The target is a bacterial Ig-like domain-containing protein from Chloroflexota, possibly a single domain of it.

Target sequence, whose residues carry no prefix: MPTATVTPVPTATPTPEPTPTSTPRSVTFNLALDFEGIGDESVVRSDTVLLRGRTTPDAIVSVNGVIIPVQADGTFELTLALDPGPNLIEIVASDLDGNSVSSSLAIISIPEDSP

Starting antibody Fv, numbered sequentially along its heavy (H:) and light (L:) chains: VH: DVQLQESGPSLVKPSQTLSLTCSVTGDSIRNKPWSWIRKFPGNRLEYMGYVQNPENIDYNPSLKSRISITRDTSKNQYYLDLNSVTTEDTATYYCANGFFDYWGQGTLVTVSA VL: DIVLTQSPATLSVTPGNSVSLSCRASQSVSKSLHWYQQKSHESPRLLIKAASTLESGIPSRFSGSGSGTDFTLSINSVETEDFGMYFCQQNREGPYTFGGGTKLEIK

Modelled complex:
């Protein structure tokens, strides 16, 4: 008795298309940060600090090695939790063309009184 | 390149106010913490407090009723006022930055009648 | 207040030998523990920051270790310029505090 073999019809699997970031780069790749007037070597009287920043559109931003969301216009905002005492905050902005800029701050957190 | 220098009287009578000046060179005192620390006879060190700006000042709770730390950014100086002193306030007084990696040379203040 | 207890209070050593100085915190200070040297008639000098980071310009014979409550300053092959007072300091929690010190002396 012949055995019928059913060959599955191949289905074309769509290849996911990468979504390239194609914004032309200028000589003005940058990173601008705003810690609400808080600078390197300063004391913050809170257990958090608000980081606002702007970088070149399509840049990738990391804070202490963690990639964070960045808006299409290059703006970003993050509330950073601070450990009591000294904190080192390192921010890196980079693009796919190998350009990067970085900034770092060492700040001391003295949270306001906690009963 | 940052340097701190204490100045003020070496002798203060009990019940008076101890007033010291720290002169800072090589950096601006704006927007950074600047501290006072004292060393008692017997080598005990005590953090007294810091001033960064008028909204950001810290005092050791042990001194809070008697201490004032102020600044004058136009002179790049900050100050210690310790009220109602007793002989127990006899110490070498140091100014230092906020991370305590730069210190003045210290000034001995004796409280004695 | 966080109490820092240093031991021993006095440590006598012959130059060339190695020593370890202890600092014990009454509660965790994580890595926020710093070491200072103070010689007679001088101001304190930062040696080690954040428990184990050697300050620029400090000889490599100095090292620090520990986290939480137990910390050690080690001096490998003590030199004559190393004699003096050693203090630990915490800035994890206000008020910031210092240990009572260890005197390192010759012999």

All structures and binding effects described here are computed, and none has been measured.

The first variant applies H:F99Y + L:S32N to the starting design, and the predicted outcome for engagement of the target is a large loss. H:F99, in CDR-H3, originally rests against E41, A106 and I108, while L:S32 in CDR-L1 only grazes P84 and P86. The variant cannot be placed reliably on the target. A hydroxyl may be costly beside the nonpolar A106 and I108, but the two replacements cannot be separated. The starting design is kept.

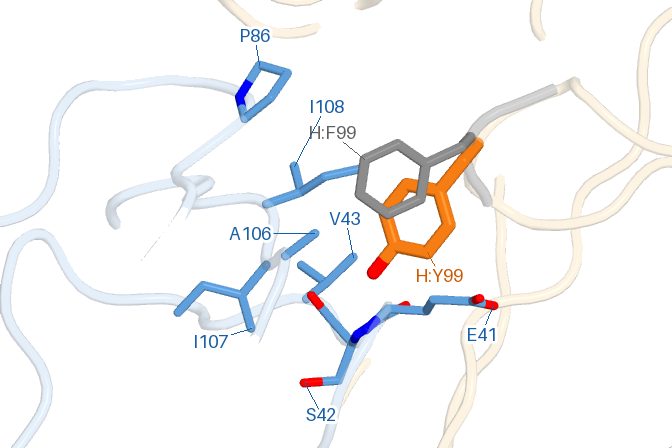
H:F99Y is laid onto the earlier pose near E41, A106 and I108, with the old side chain in gray, the new one in orange and target residues in blue. In every panel, a dashed line is a polar contact in that particular model; the text counts only contacts that most of the models share.

In the model, H:P33K + H:N56Y appears to compromise binding. H:P33 in CDR-H1 lies against S42 and V43, and H:N56 in CDR-H2 hydrogen-bonds to R45 and the V43 backbone. No dependable pose emerges, but both new side chains are larger and may crowd this loop. Neither is retained.

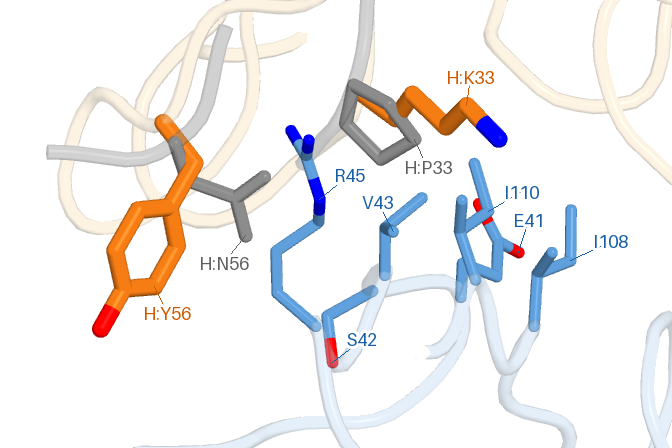
H:P33K + H:N56Y is laid onto the earlier pose beside S42, V43 and R45.

When L:G94S is applied, contact with the target is predicted to strengthen. This CDR-L3 position makes no steady contact as either residue. Elsewhere, H:F99 gains packing on I107 and L:Y96 loosens from I110. Serine may restrict the loop's flexibility, although the contacts do not explain the gain. This variant becomes the best design so far.

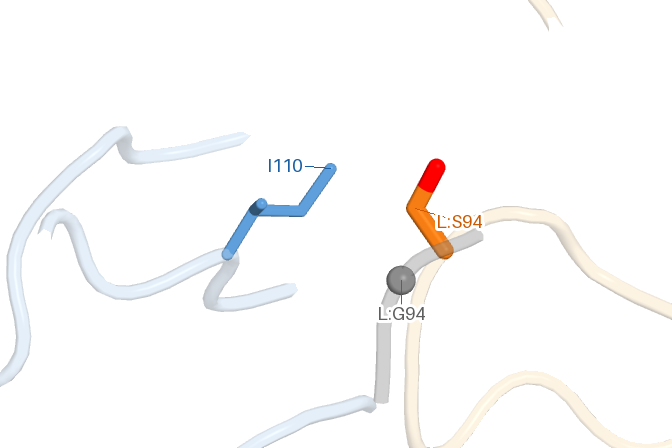
L:G94S is shown with target residue I110.

The computed outcome of H:G98L + L:Y96W is an improvement. H:G98 in CDR-H3 only brushes I108, as L:Y96 in CDR-L3 does I108 and I110. The leucine now packs against I108, and the tryptophan against both isoleucines. Covering these nonpolar side chains plausibly outweighs the packing lost between H:K32 and E41 and between H:F99 and I107. The acidic H:D27 also no longer sits near E41. Both replacements are carried forward.

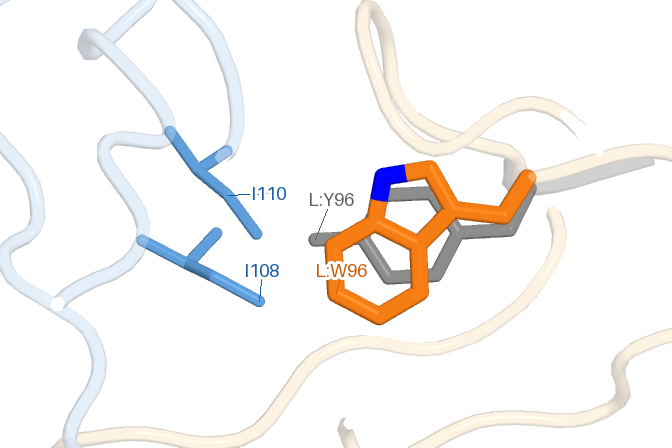
L:Y96W is shown with I108 and I110.

In the prediction, L:N91D + L:W96Y appears to compromise binding severely. It puts a charge where L:N91 of CDR-L3 meets the nonpolar P86 and shrinks the ring covering I108 and I110. The model finds no reliable pose. Tyrosine at L:96 was compatible with one earlier, which casts suspicion on the aspartate without isolating it. The pair is discarded.

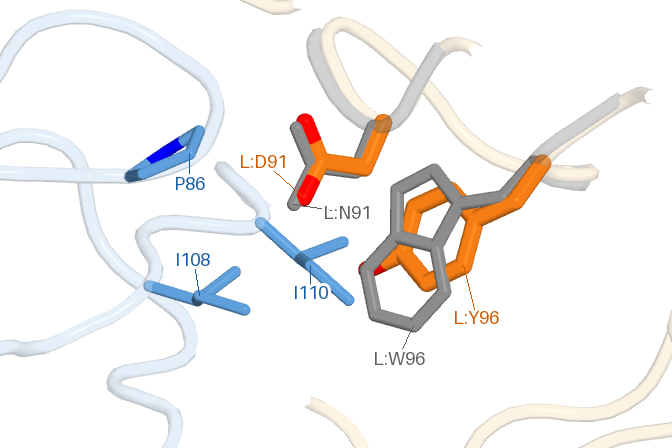
L:N91D + L:W96Y is laid onto the earlier pose near P86, I108 and I110.

With H:F99S, contact with the target should weaken, according to the model. The phenylalanine reaches E41, A106 and I108, whereas serine keeps no steady contact. As the only replacement, it suggests that the ring's coverage of the target strand contributes to the interface. H:F99 stays.

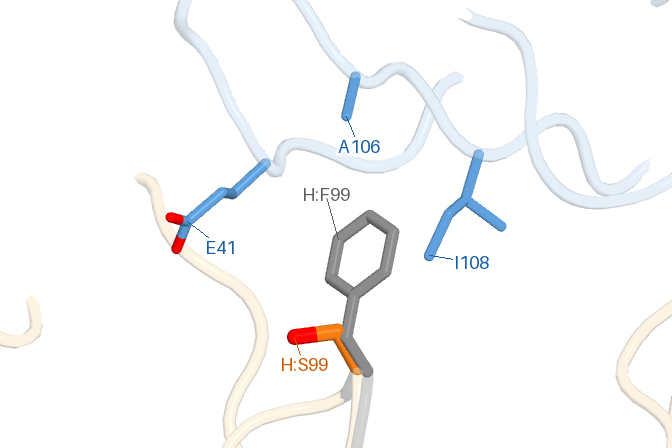
H:F99S is shown with E41, A106 and I108.

The predicted outcome of H:I57E + L:S94E is a loss. H:I57 in CDR-H2 hydrogen-bonds to R45 through its backbone; the glutamate hardly reaches that arginine, despite their opposite charges. L:E94 packs against I110, which the serine only skimmed, bringing an acid to a nonpolar surface. Hydrogen bonds from H:N56 to R45 and between the L:R92 and G85 backbones also disappear, probably adding to the cost. Neither replacement is kept.

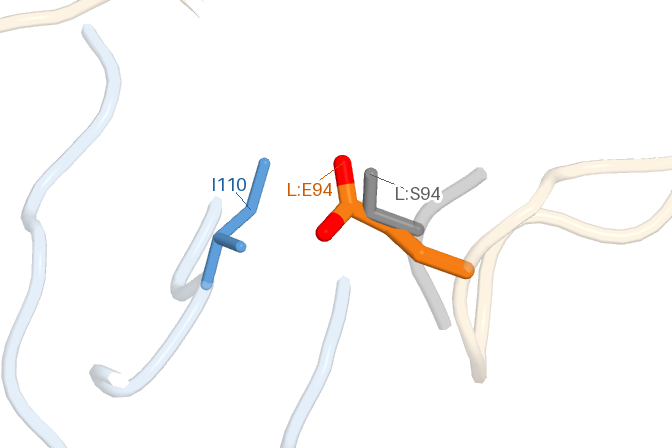
L:S94E is shown with I110.

By computation, H:P33S + H:Y102F appears to boost binding. H:S33 trades proline's packing on S42 and V43 for a backbone-to-backbone hydrogen bond with E41, and unlike proline it has an amide hydrogen to offer. H:K32 again packs on E41 and H:F99 gains P86, although H:D27 returns near E41 and H:N56 loses its bond to R45. H:102, in CDR-H3, has no steady contact before or after. The backbone bond is a plausible but unisolated cause, and the pair enters the best design so far.

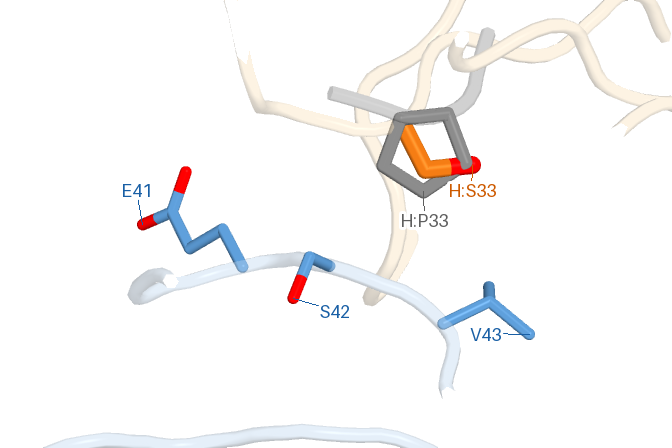
H:P33S is shown with E41, S42 and V43.

When H:L98Y is applied, predicted contact with the target weakens sharply. The leucine by now fits among E41, S42, V43 and I108. With tyrosine the antibody adopts another pose, in which the new residue lies on A32 and hydrogen-bonds to the N30 backbone. The ring is probably too large for the original space, and leucine is retained.

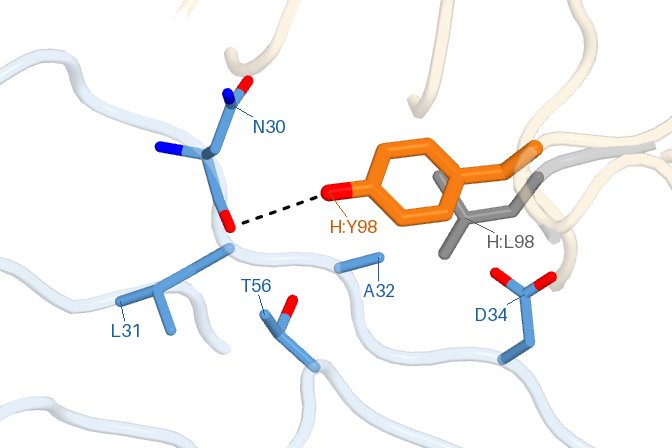
H:L98Y is shown near N30 and A32, with the old binder laid onto the new pose.

The modelled outcome of H:L98G is a large loss. Glycine gives up the leucine's contacts apart from a faint one with I108. The pose shifts, separating H:F99 from P86 and L:N91 from I108. This single reversion suggests that the leucine both fills a space and positions its neighbours, and it stays in place.

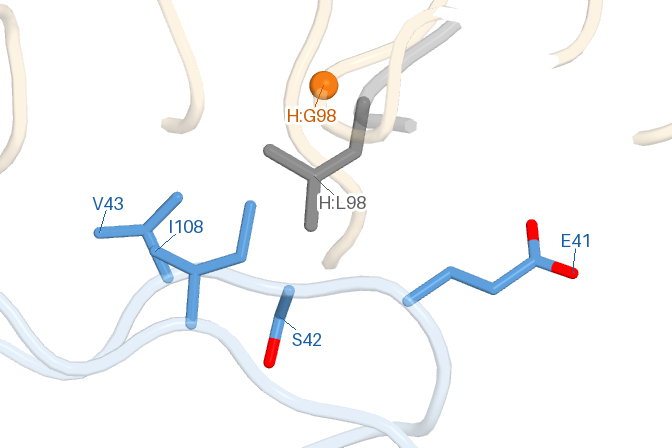
H:L98G is shown with E41, S42, V43 and I108.

In the calculation, H:N31S + H:F99M appears to compromise binding. H:31 in CDR-H1 remains at the fringe of D40 and S42. Methionine holds A106, I107 and I108 but misses the ring's contacts with E41 and P86, and L:N91 comes off I108. The narrower side chain is the likelier cause, and the variant is dropped.

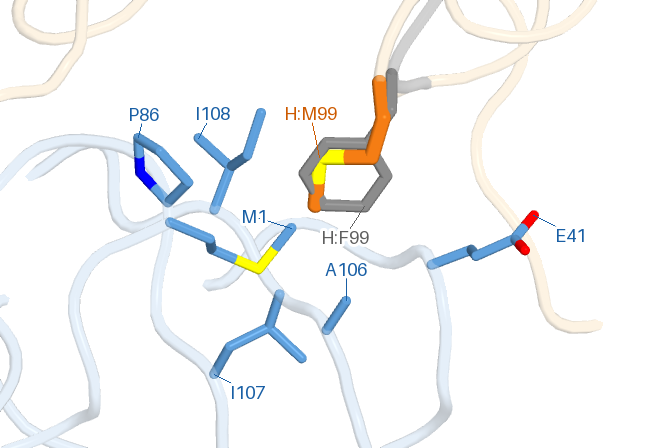
H:F99M is shown with E41, P86, A106, I107 and I108.

With H:S33N + H:Y50W, modelled contact with the target weakens greatly. H:N33 rests on S42 and V43 and bonds to the V43 backbone, replacing the bond to E41. In CDR-H2, H:W50 keeps the tyrosine's packing on V43 and I110 but not its hydrogen bond to R45. H:N56 regains R45, yet both it and H:Q52 release the V43 backbone, and H:Q52 leaves S42. The larger residues seem to disrupt this polar network, and neither is adopted.

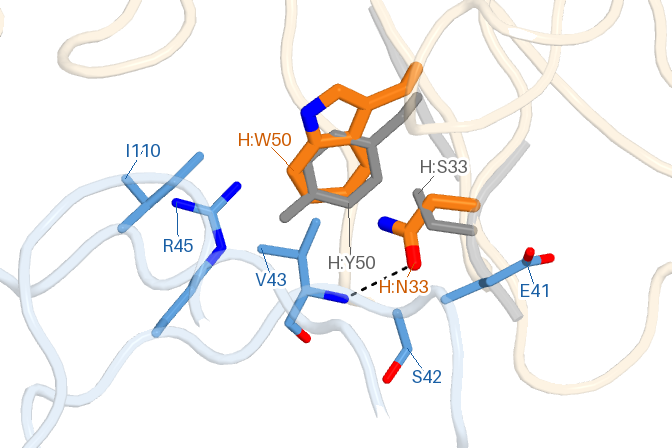
H:S33N + H:Y50W is shown with E41, S42, V43, R45 and I110.

The computed outcome of H:F99L + L:A50I is a large loss. Leucine retains only I108 from the phenylalanine's broad footprint. L:I50 in CDR-L2 reaches P86, where alanine had no steady contact, but this does not compensate. Since even H:F99S cost less in an earlier background, the isoleucine may share responsibility. Both are set aside.

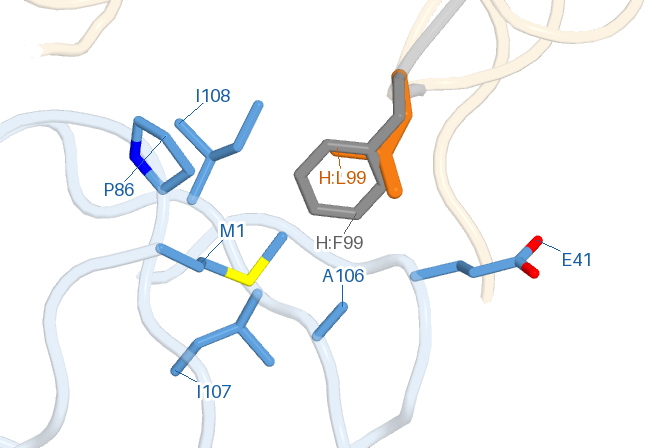
H:F99L is shown with E41, P86, A106, I107 and I108.

In the model, H:F99I + L:N91Y appears to compromise binding heavily. The original residues both lie against P86 and I108, and the variant has no trustworthy pose. Removing a flat ring from one side of this patch while adding bulk on the other may spoil the fit. The best design so far is unchanged.

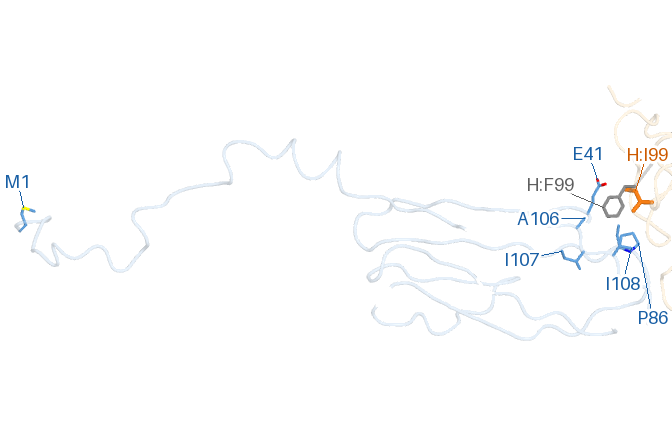
H:F99I is shown with P86, A106, I107 and I108.

When H:L98G + H:F100L is applied, contact with the target is expected to weaken markedly. The antibody takes a different pose, with no steady contact from H:G98. H:100 in CDR-H3 has none as either residue, so any effect there is probably indirect. Glycine alone already gave a large predicted loss, and the pair is not kept.

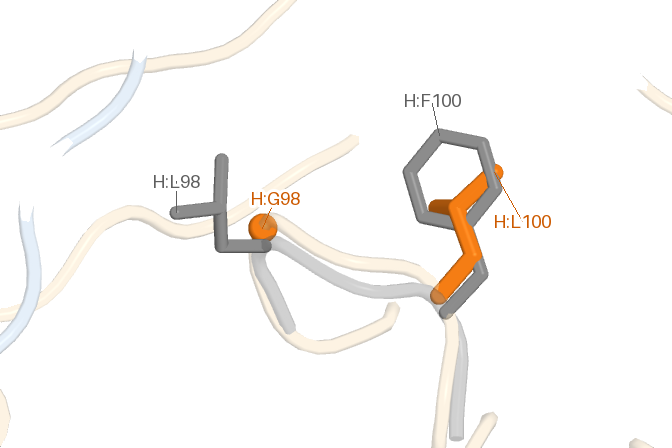
H:L98G + H:F100L is shown with the old binder laid onto the new pose and no target residue close enough to draw.

The predicted outcome of H:L98F is a large loss. Like tyrosine, phenylalanine leaves the space between V43 and I108 and settles on N30 and A32 in another pose. It has no hydroxyl, so the size or shape of the ring is the likely obstacle in both cases. H:L98 remains.

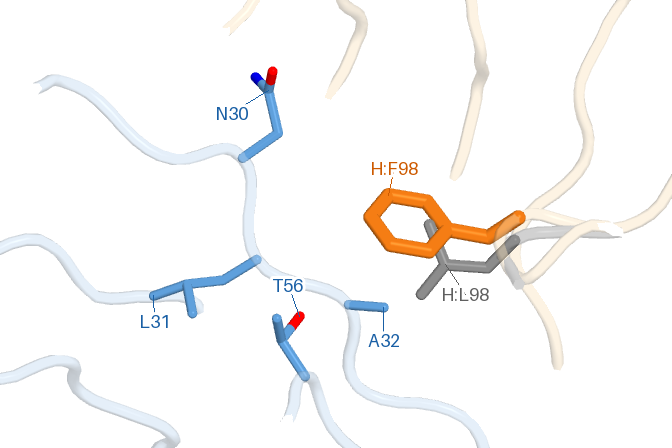
H:L98F is shown near N30 and A32, with the old binder laid onto the new pose.

By computation, H:K32R + L:R92A appears to compromise binding severely. H:R32 in CDR-H1 preserves the lysine's packing and salt bridge with E41. In CDR-L3, alanine loses the arginine's packing on P84 and its hydrogen bond to that backbone, while H:F99 leaves P86 and L:N91 leaves I108. E41 gains hydrogen bonds from H:S33 and H:N97 and exchanges one acidic neighbour, H:D27, for another, H:D101. The contacts point mainly to L:R92A, though it is not tested alone, and neither replacement is retained.

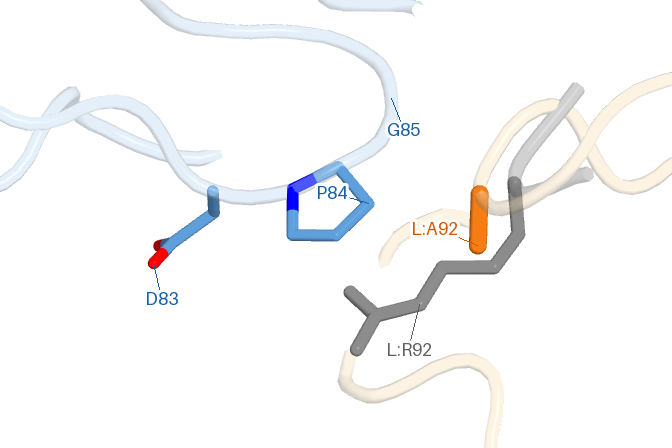
L:R92A is shown with D83, P84 and G85.

With H:Y50I + L:W96A, predicted contact with the target weakens greatly. Both aromatic residues cover I110, with H:Y50 also engaging V43 and R45, and L:W96 also engaging I108. No reliable pose remains, plausibly because the smaller residues uncover this surface from both sides. The variant is discarded.

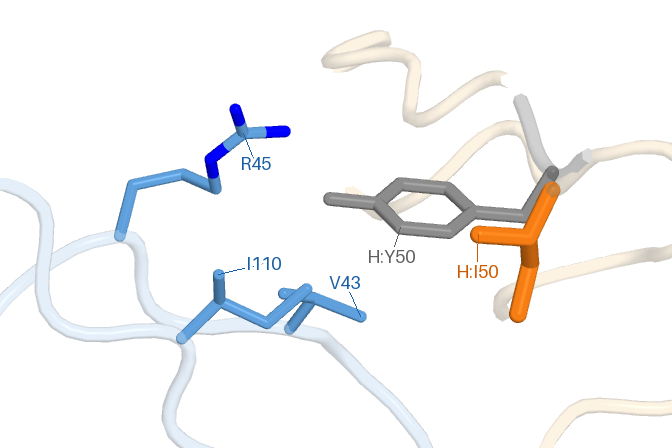
H:Y50I + L:W96A is laid onto the earlier pose near V43, R45 and I110.

The best design overall carries H:P33S + H:G98L + H:Y102F + L:G94S + L:Y96W. Its interface is modelled with confidence, and it is predicted to bind far better than the start.

Final sequence: VH: DVQLQESGPSLVKPSQTLSLTCSVTGDSIRNKSWSWIRKFPGNRLEYMGYVQNPENIDYNPSLKSRISITRDTSKNQYYLDLNSVTTEDTATYYCANLFFDFWGQGTLVTVSA VL: DIVLTQSPATLSVTPGNSVSLSCRASQSVSKSLHWYQQKSHESPRLLIKAASTLESGIPSRFSGSGSGTDFTLSINSVETEDFGMYFCQQNRESPWTFGGGTKLEIK

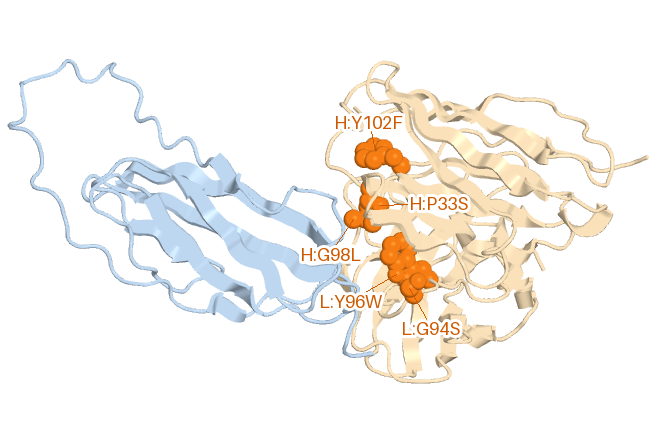
The whole final complex shows the target in pale blue, the binder in pale orange and side chains that differ from the start as orange spheres.

The predictions favor a binder that covers the nonpolar surface formed by P86, A106, I107, I108 and I110. The clearest preferences are for leucine at H:98, where glycine seems too small and aromatic rings too large, and phenylalanine at H:99, where no alternative tried gives a better variant. Paired replacements also support tryptophan at L:96, tyrosine at H:50 and a modest, neutral residue at L:91.

Around this core, the favored design offers polar partners to the target's loops: a positive side chain at H:32 and the backbone of a small residue at H:33 for E41, amides at H:52 and H:56 for the V43 backbone, H:Y50 and the H:57 backbone for R45, and arginine at L:92 for P84. Serine is favored over glycine at L:94, for reasons the contacts leave open. The predictions argue against shrinking the central aromatic residues and, less firmly because these changes came in pairs, against enlarging H:33 or H:56 and introducing acids at H:57, L:91 or L:94.